The starting design is a 66-residue minibinder, modelled with its strands and an early loop lying against an alpha/beta hydrolase family protein from Pseudonocardia.

Target: MAGLIYCSGLGIGWSIHRATYKARQAQRLTAAERTRSDELAARNRTWDEEVEWRTLSWLPDFVDPGRARQWAASDASTPLALNLACNRAFNAETSAWTADDEISRWSAVTCPVWIVHGEGDPRPADGPRTLASILPDAGIHEIADAGHQPWRERPDVVAQILTAVAAHASGPS

Starting binder: MKIKKNPQMPFPFGSYLTKDENGNIVLVLVQEYDKKTKIAYVVLLRLDKDKELSIEISFDEVEIIS

Predicted starting complex, target first:
Amino acid sequence: MAGLIYCSGLGIGWSIHRATYKARQAQRLTAAERTRSDELAARNRTWDEEVEWRTLSWLPDFVDPGRARQWAASDASTPLALNLACNRAFNAETSAWTADDEISRWSAVTCPVWIVHGEGDPRPADGPRTLASILPDAGIHEIADAGHQPWRERPDVVAQILTAVAAHASGPS
Amino acid sequence: MKIKKNPQMPFPFGSYLTKDENGNIVLVLVQEYDKKTKIAYVVLLRLDKDKELSIEISFDEVEIIS
């Protein structure tokens, strides 16, 4: 494959943007939901409580108020084993990265990159936009009316992007 | 599941564009990955020949190959 799709990623400078993300997450929950989420985060959870906590944690990822809880709860109810120890180790390793470290890791990328980001993603588009500006052959698709899972909220737009990417990859032989 | 990694991808996780056995375009989103067990939370976005997007979510062993 001759290109990359970078969908709903953090981009460059996440250490700068993480606080905005947390503020947006909190803003999208009711006060009761924030209190419940904090209570669940602070304790050993049953499976039902884990599903509840994940639902609240992922609810802000969606912009469609009619579908957000259904999607978050559906994902939270999937019988998935999450490796929290591995996730914590990855987060500890990456939390020390500067923007220069991040840019260095991307420096070898010369292929076309399609960056896809929902305009309503609580993770700011600033990081992905910065990534687009430093890559030699990249474009960004900021999708209206979509959050962190644009494939759910705007499957029509995502299908168009994938069609265009496939057509580009199939170019004259 | 085996996923052929683009060698330029700077992270072990991300989005991978591939094709299924019927030639349909598939975007594989690897959201969570344990390097020791090689088990991942995977979202498969499949574009059929009518350009309709279907979504499959799996929790499965993933082998990333070059």

All structures and binding effects described here are computed, not measured.

The binder loop from Asn6 to Phe11 touches the target's N-terminus and its stretch from Arg105 to Cys111. On the binder's strands, Leu29, Val43 and Leu45 gather around target Trp151, while Ile25, Leu27 and Leu47 meet the target helix bearing Leu162 and Ala166. Binder Tyr41 and Phe59 rest against target Leu80.

## Variant 1: N6H

If N6H is engineered into this binder, the target is predicted to find it a tighter partner. Binder Asn6 touches target Leu4 and hydrogen-bonds to the backbone of Gly3. Histidine keeps the Leu4 contact, bonds to the backbone of target Ala2 instead, and reaches Cys111. Its compact, polar ring probably helps by bridging two target loops. The change is carried forward.

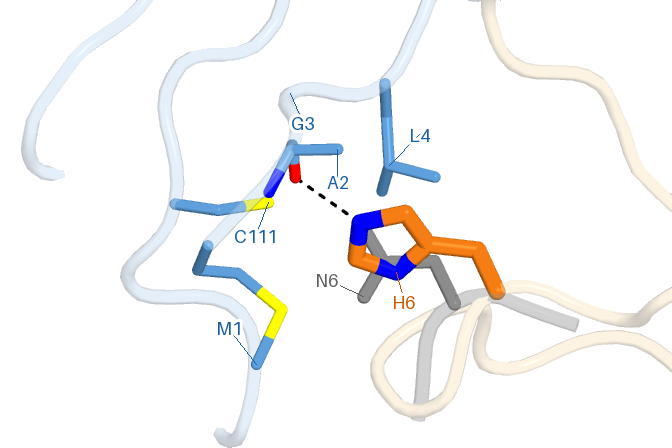
N6H near target Ala2, Gly3, Leu4 and Cys111, with the old side chain gray, the new one orange and target residues blue. In every panel, a dashed line is a polar contact in that particular model; the description keeps to bonds found in a majority of the models.

## Variant 2: V43M/F59Y

If V43M/F59Y goes ahead, the running best is expected to be outperformed as a binder. Both positions lie on strands. Met43 contacts target Trp151, as valine did. Tyr59 keeps the ring's contacts with target Thr78 and Leu80 and adds hydrogen bonds to Asp75 and Arg152. Its hydroxyl is a plausible source of the gain, but the pose shifts and neither change is tested alone. Both are kept.

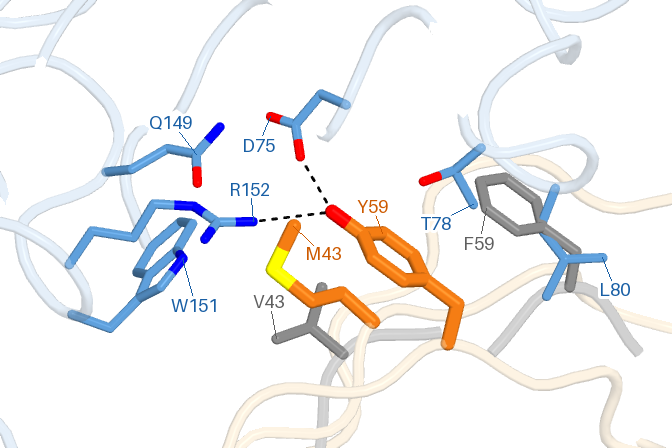
V43M/F59Y near target Asp75, Thr78, Trp151 and Arg152, with the old binder laid onto the new pose.

## Variant 3: K35P

Against the target, K35P makes for an essentially unchanged binder in the prediction. Neither lysine nor proline holds a lasting target contact from this loop position, which may explain the indifference. Lys35 stays.

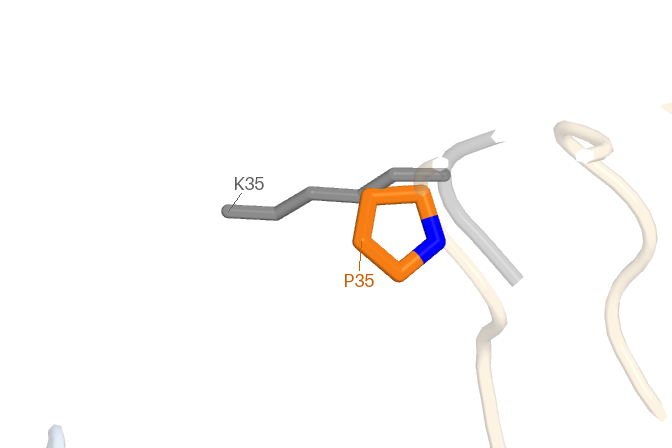
K35P, with no target residue near enough to draw.

## Variant 4: E32Q/V42A

After E32Q/V42A, the computed affinity for the target is higher. Gln32 drops a negative charge but lies against target Asn83 just as glutamate did. On the next strand, binder position 42 has no consistent target contact before or after. The contacts do not explain the gain, and both changes join the running best.

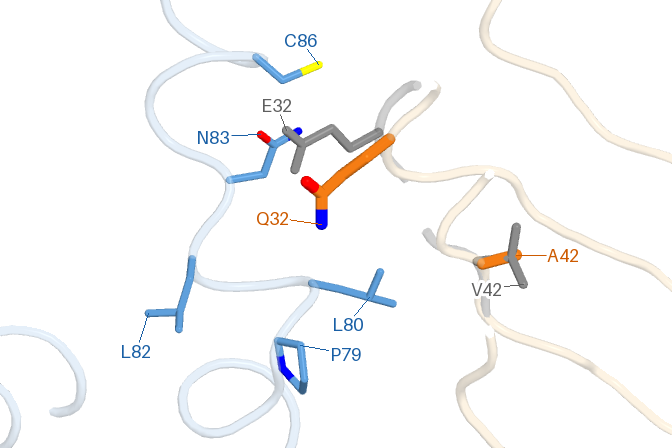
E32Q/V42A, with target Leu80, Asn83 and Cys86.

## Variant 5: I55H/Y59E

Predicted affinity for the I55H/Y59E variant goes down sharply. Binder Ile55, in a loop, fits against a nonpolar patch of target Trp151, Pro155, Val158 and Ala159. Histidine leaves that patch to touch and hydrogen-bond to target Arg152. Glu59 loses all the tyrosine's contacts, and the pose shifts. Either loss could contribute, and the pair is discarded.

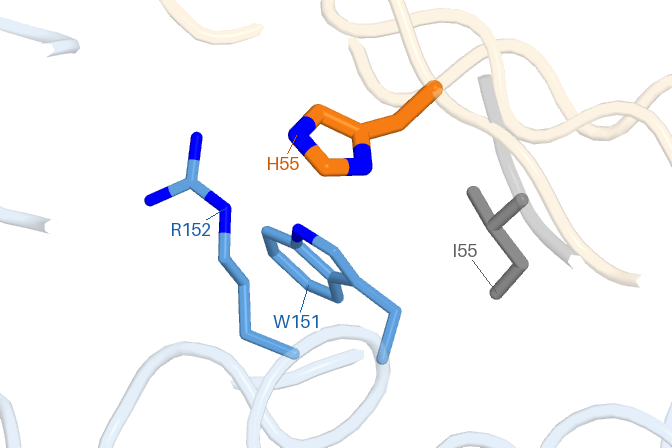
I55H near target Trp151 and Arg152, with the old binder laid onto the new pose.

## Variant 6: Q8T

With Q8T built in, the target is expected to find this binder a looser partner. Gln8, in the early loop, hydrogen-bonds to target Thr110 and to the backbone of Thr110 and Cys111. Threonine retains only a contact with target Val109, apparently too short to make those bonds. Binder His6 also loses its hold on target Ala2 and Cys111. Gln8 stays.

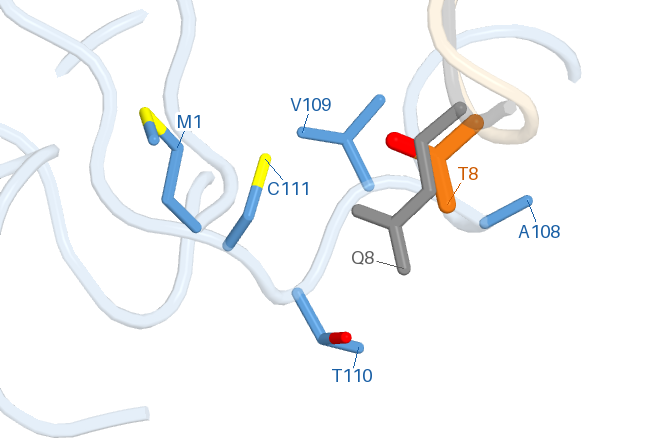
Q8T near target Val109, Thr110 and Cys111.

## Variant 7: L47F/Y59E

If L47F/Y59E goes ahead, the running best is predicted to remain by far the better binder. Strand residue Leu47 touches target Ala159 and Leu162, whereas phenylalanine keeps only Ala159. Glu59 hydrogen-bonds to target Thr78 but gives up the bonds to Asp75 and Arg152, and brings its negative charge close to that of Asp75. Repulsion and poorer packing may both matter. Neither change is kept.

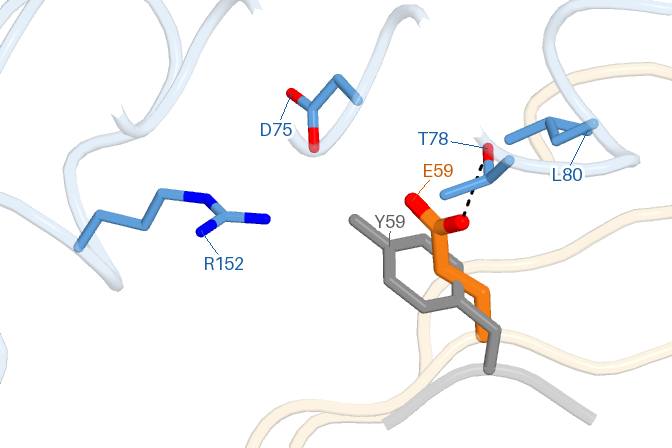
Y59E near target Asp75, Thr78, Leu80 and Arg152.

## Variant 8: Q32A

Against the target, Q32A makes for a binder of about the same modelled strength. Alanine gives up the contact with target Asn83 and only grazes Asn87, suggesting that the glutamine's contact is worth little. The running best keeps Gln32.

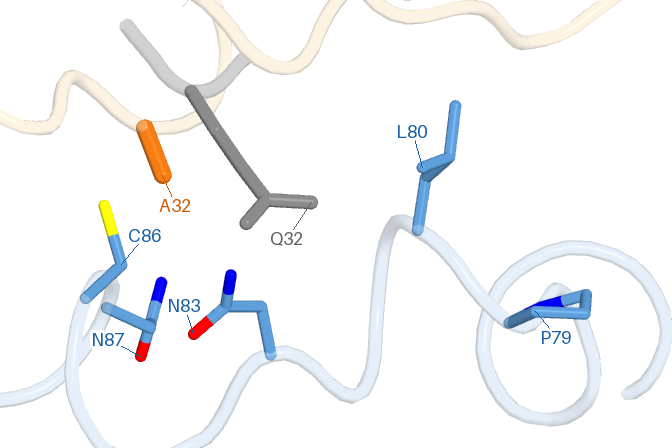
Q32A near target Asn83, Cys86 and Asn87.

## Variant 9: Y59E

After Y59E alone, the predicted affinity is lower. Glutamate finds no stable contact to replace the tyrosine's bonds to target Asp75 and Arg152 or its packing against Thr78. This isolates a cost at position 59. The drop is smaller than in variants 5 and 7, so I55H and L47F probably add harm in those pairs. Tyr59 is retained.

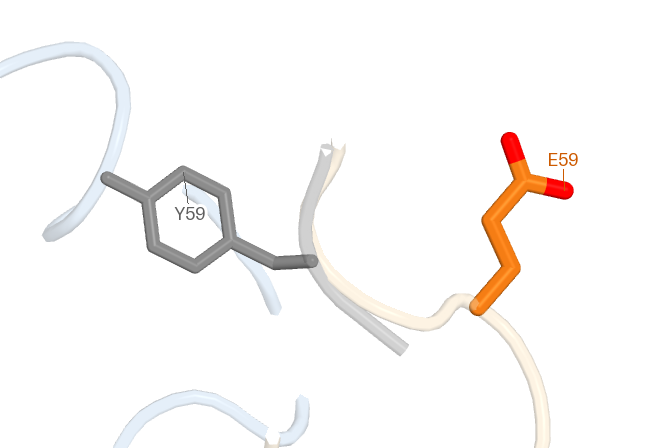
Y59E, with the old binder laid onto the new pose and no target residue near enough to draw.

## Variant 10: Q32N

Predicted affinity for the Q32N variant stays about the same. The shorter amide merely brushes target Ala81, Leu82 and Asn83. As with alanine, weakening the Asn83 contact seems to cost little. The change is not adopted.

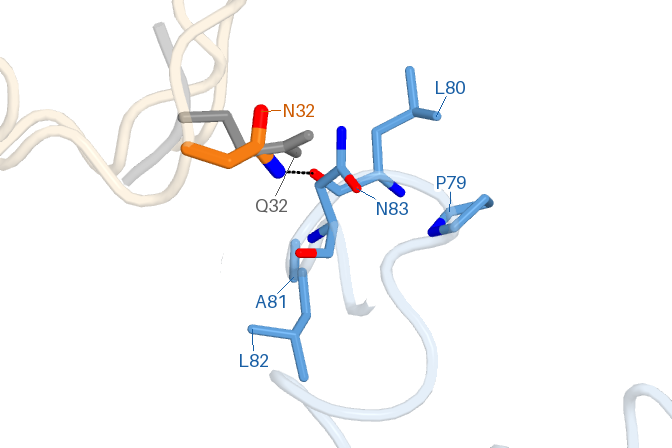
Q32N near target Ala81, Leu82 and Asn83.

## Variant 11: P7W/Q32W

If P7W/Q32W is engineered in, the target is predicted to find the binder a looser partner. Trp32 keeps the contact with target Asn83, adds Cys86 and hydrogen-bonds to the backbone of Leu80. Trp7 loses the proline's contact with target Met1, while binder His6 moves its backbone bond from target Ala2 to Met1. Removing a rigid proline may unsettle the loop, though the two effects cannot be separated. Both changes are dropped.

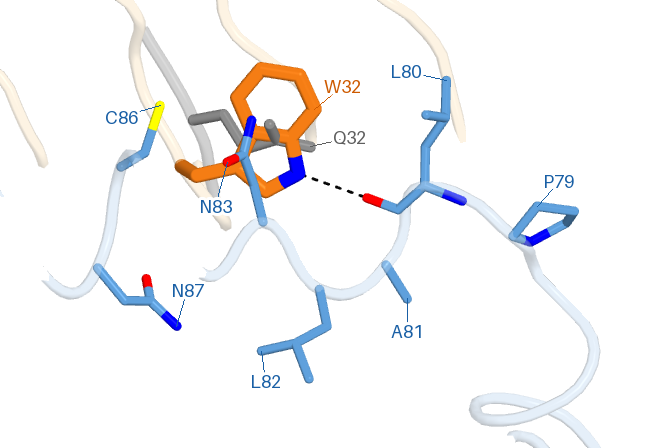
Q32W near target Leu80, Asn83 and Cys86.

## Variant 12: H6M

If H6M goes ahead, the running best is expected to stay the better binder. His6 touches target Met1, Ala2, Leu4 and Cys111. Methionine, which cannot donate a side-chain hydrogen bond, holds none of them. The pose shifts and binder Gln8 loses its bonds to target Thr110, suggesting that the two loop residues support each other. His6 stays.

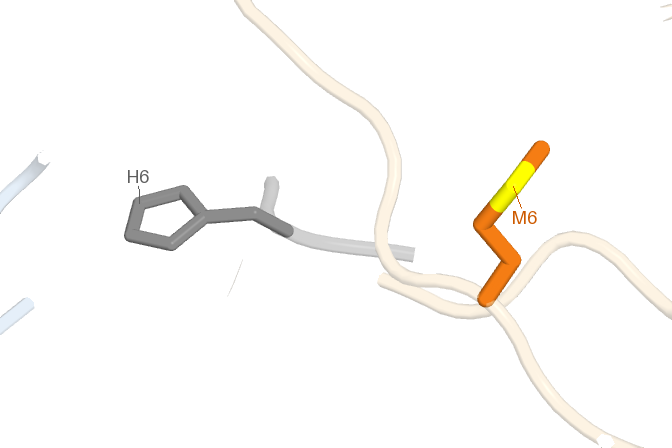
H6M, with the old binder laid onto the new pose and no target residue near enough to draw.

## Variant 13: L17S

Against the target, L17S makes for a worse binder in the prediction. Strand residue Leu17 lies against Val165 and Ala166 of the target helix. Serine instead touches target Ile5 and hydrogen-bonds to the backbone of Gly3 and Ile5, while binder Ile55 loses target Trp151. The new bonds apparently fail to repay the lost nonpolar packing, and Leu17 is kept.

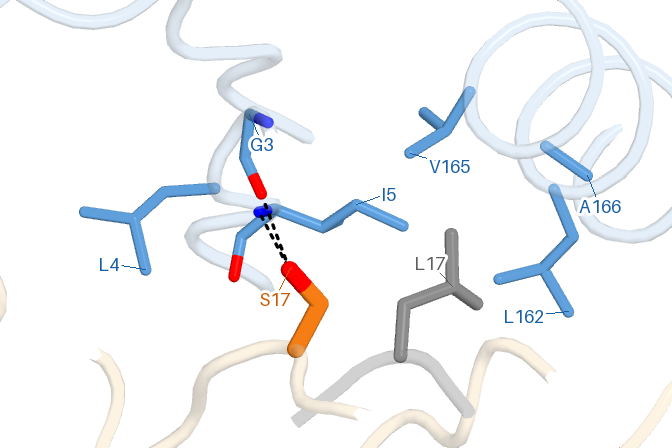
L17S near target Gly3, Ile5, Val165 and Ala166.

## Variant 14: Q8F/L17V

After Q8F/L17V, the computed affinity is lower. Phe8 touches target Ala108 and Val109 but has no polar group to replace the glutamine's bonds. The shorter Val17 leaves the target helix for Ile5. These losses echo variants 6 and 13, although their shares here are unknown. Neither change is carried forward.

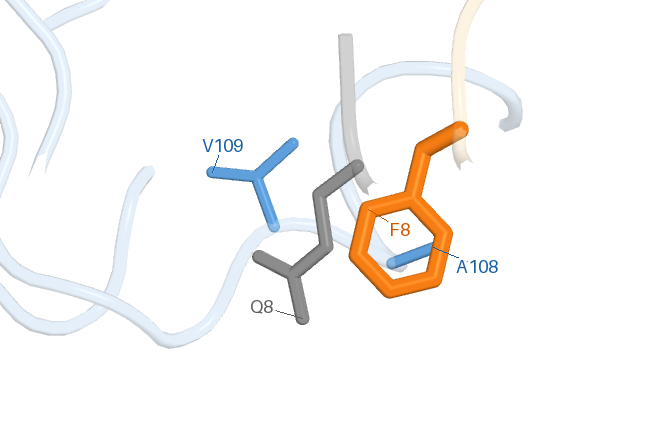
Q8F near target Ala108 and Val109, with the old binder laid onto the new pose.

## Variant 15: H6W/P10Y

Predicted affinity for the H6W/P10Y variant goes down. Trp6 keeps target Met1 and Leu4 but loses Cys111 and the bond to Ala2. Tyr10 gives up the proline's contacts with target Trp106 and Val109, and binder Gln8 loses its bonds to target Thr110. One or both larger rings may fit this loop poorly. The pair is set aside.

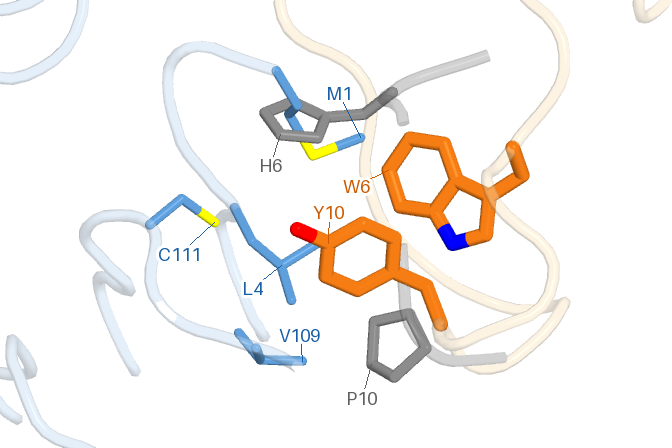
H6W/P10Y with target Met1, Leu4, Val109 and Cys111, the old binder laid onto the new pose.

## Variant 16: H6Y

With H6Y in place, the target is expected to find the binder a looser partner. Tyrosine keeps only the histidine's contact with target Cys111, and binder Gln8 loses part of its hydrogen bonding. An aromatic ring alone seems insufficient, with histidine's size and bonding geometry likely to matter. His6 remains.

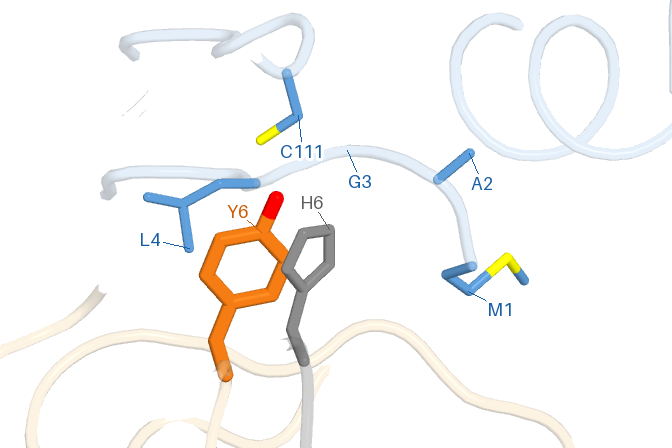
H6Y near target Met1, Ala2, Leu4 and Cys111.

## What the target favors

The best design overall is variant 4, which carries N6H/E32Q/V42A/V43M/F59Y. It is predicted to bind far better than the starting design, and its interface is modelled with confidence.

Final binder: MKIKKHPQMPFPFGSYLTKDENGNIVLVLVQQYDKKTKIAYAMLLRLDKDKELSIEISYDEVEIIS

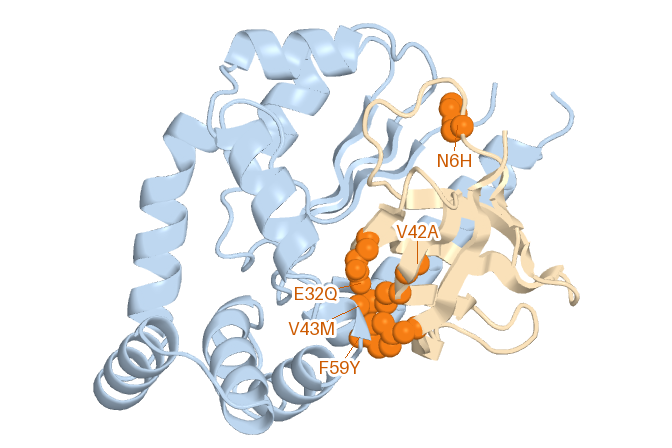
The final complex, with the target pale blue, the binder pale orange and the side chains that differ from the start as orange spheres.

The predictions favor an early binder loop in which His6 and Gln8 hydrogen-bond to the target backbone at Ala2, Thr110 and Cys111. Every replacement of either fares worse and disturbs the other's contacts. Binder Pro7 and Pro10 seem worth keeping, though bulky aromatics are tried there only alongside other changes.

Across the middle of the interface, the predictions favor nonpolar side chains. Binder Leu29, Met43, Leu45 and Ile55 surround target Trp151, and binder Leu17 and Leu47 meet the target helix from Ala159 to Ala166. Shortening Leu17 is disfavored, as probably are histidine at 55 and phenylalanine at 47. Binder position 32 tolerates smaller neutral residues, and 35 tolerates proline.

At binder position 59, the predictions disfavor glutamate and favor tyrosine, whose ring rests on target Thr78 while its neutral hydroxyl can bond to both Asp75 and Arg152.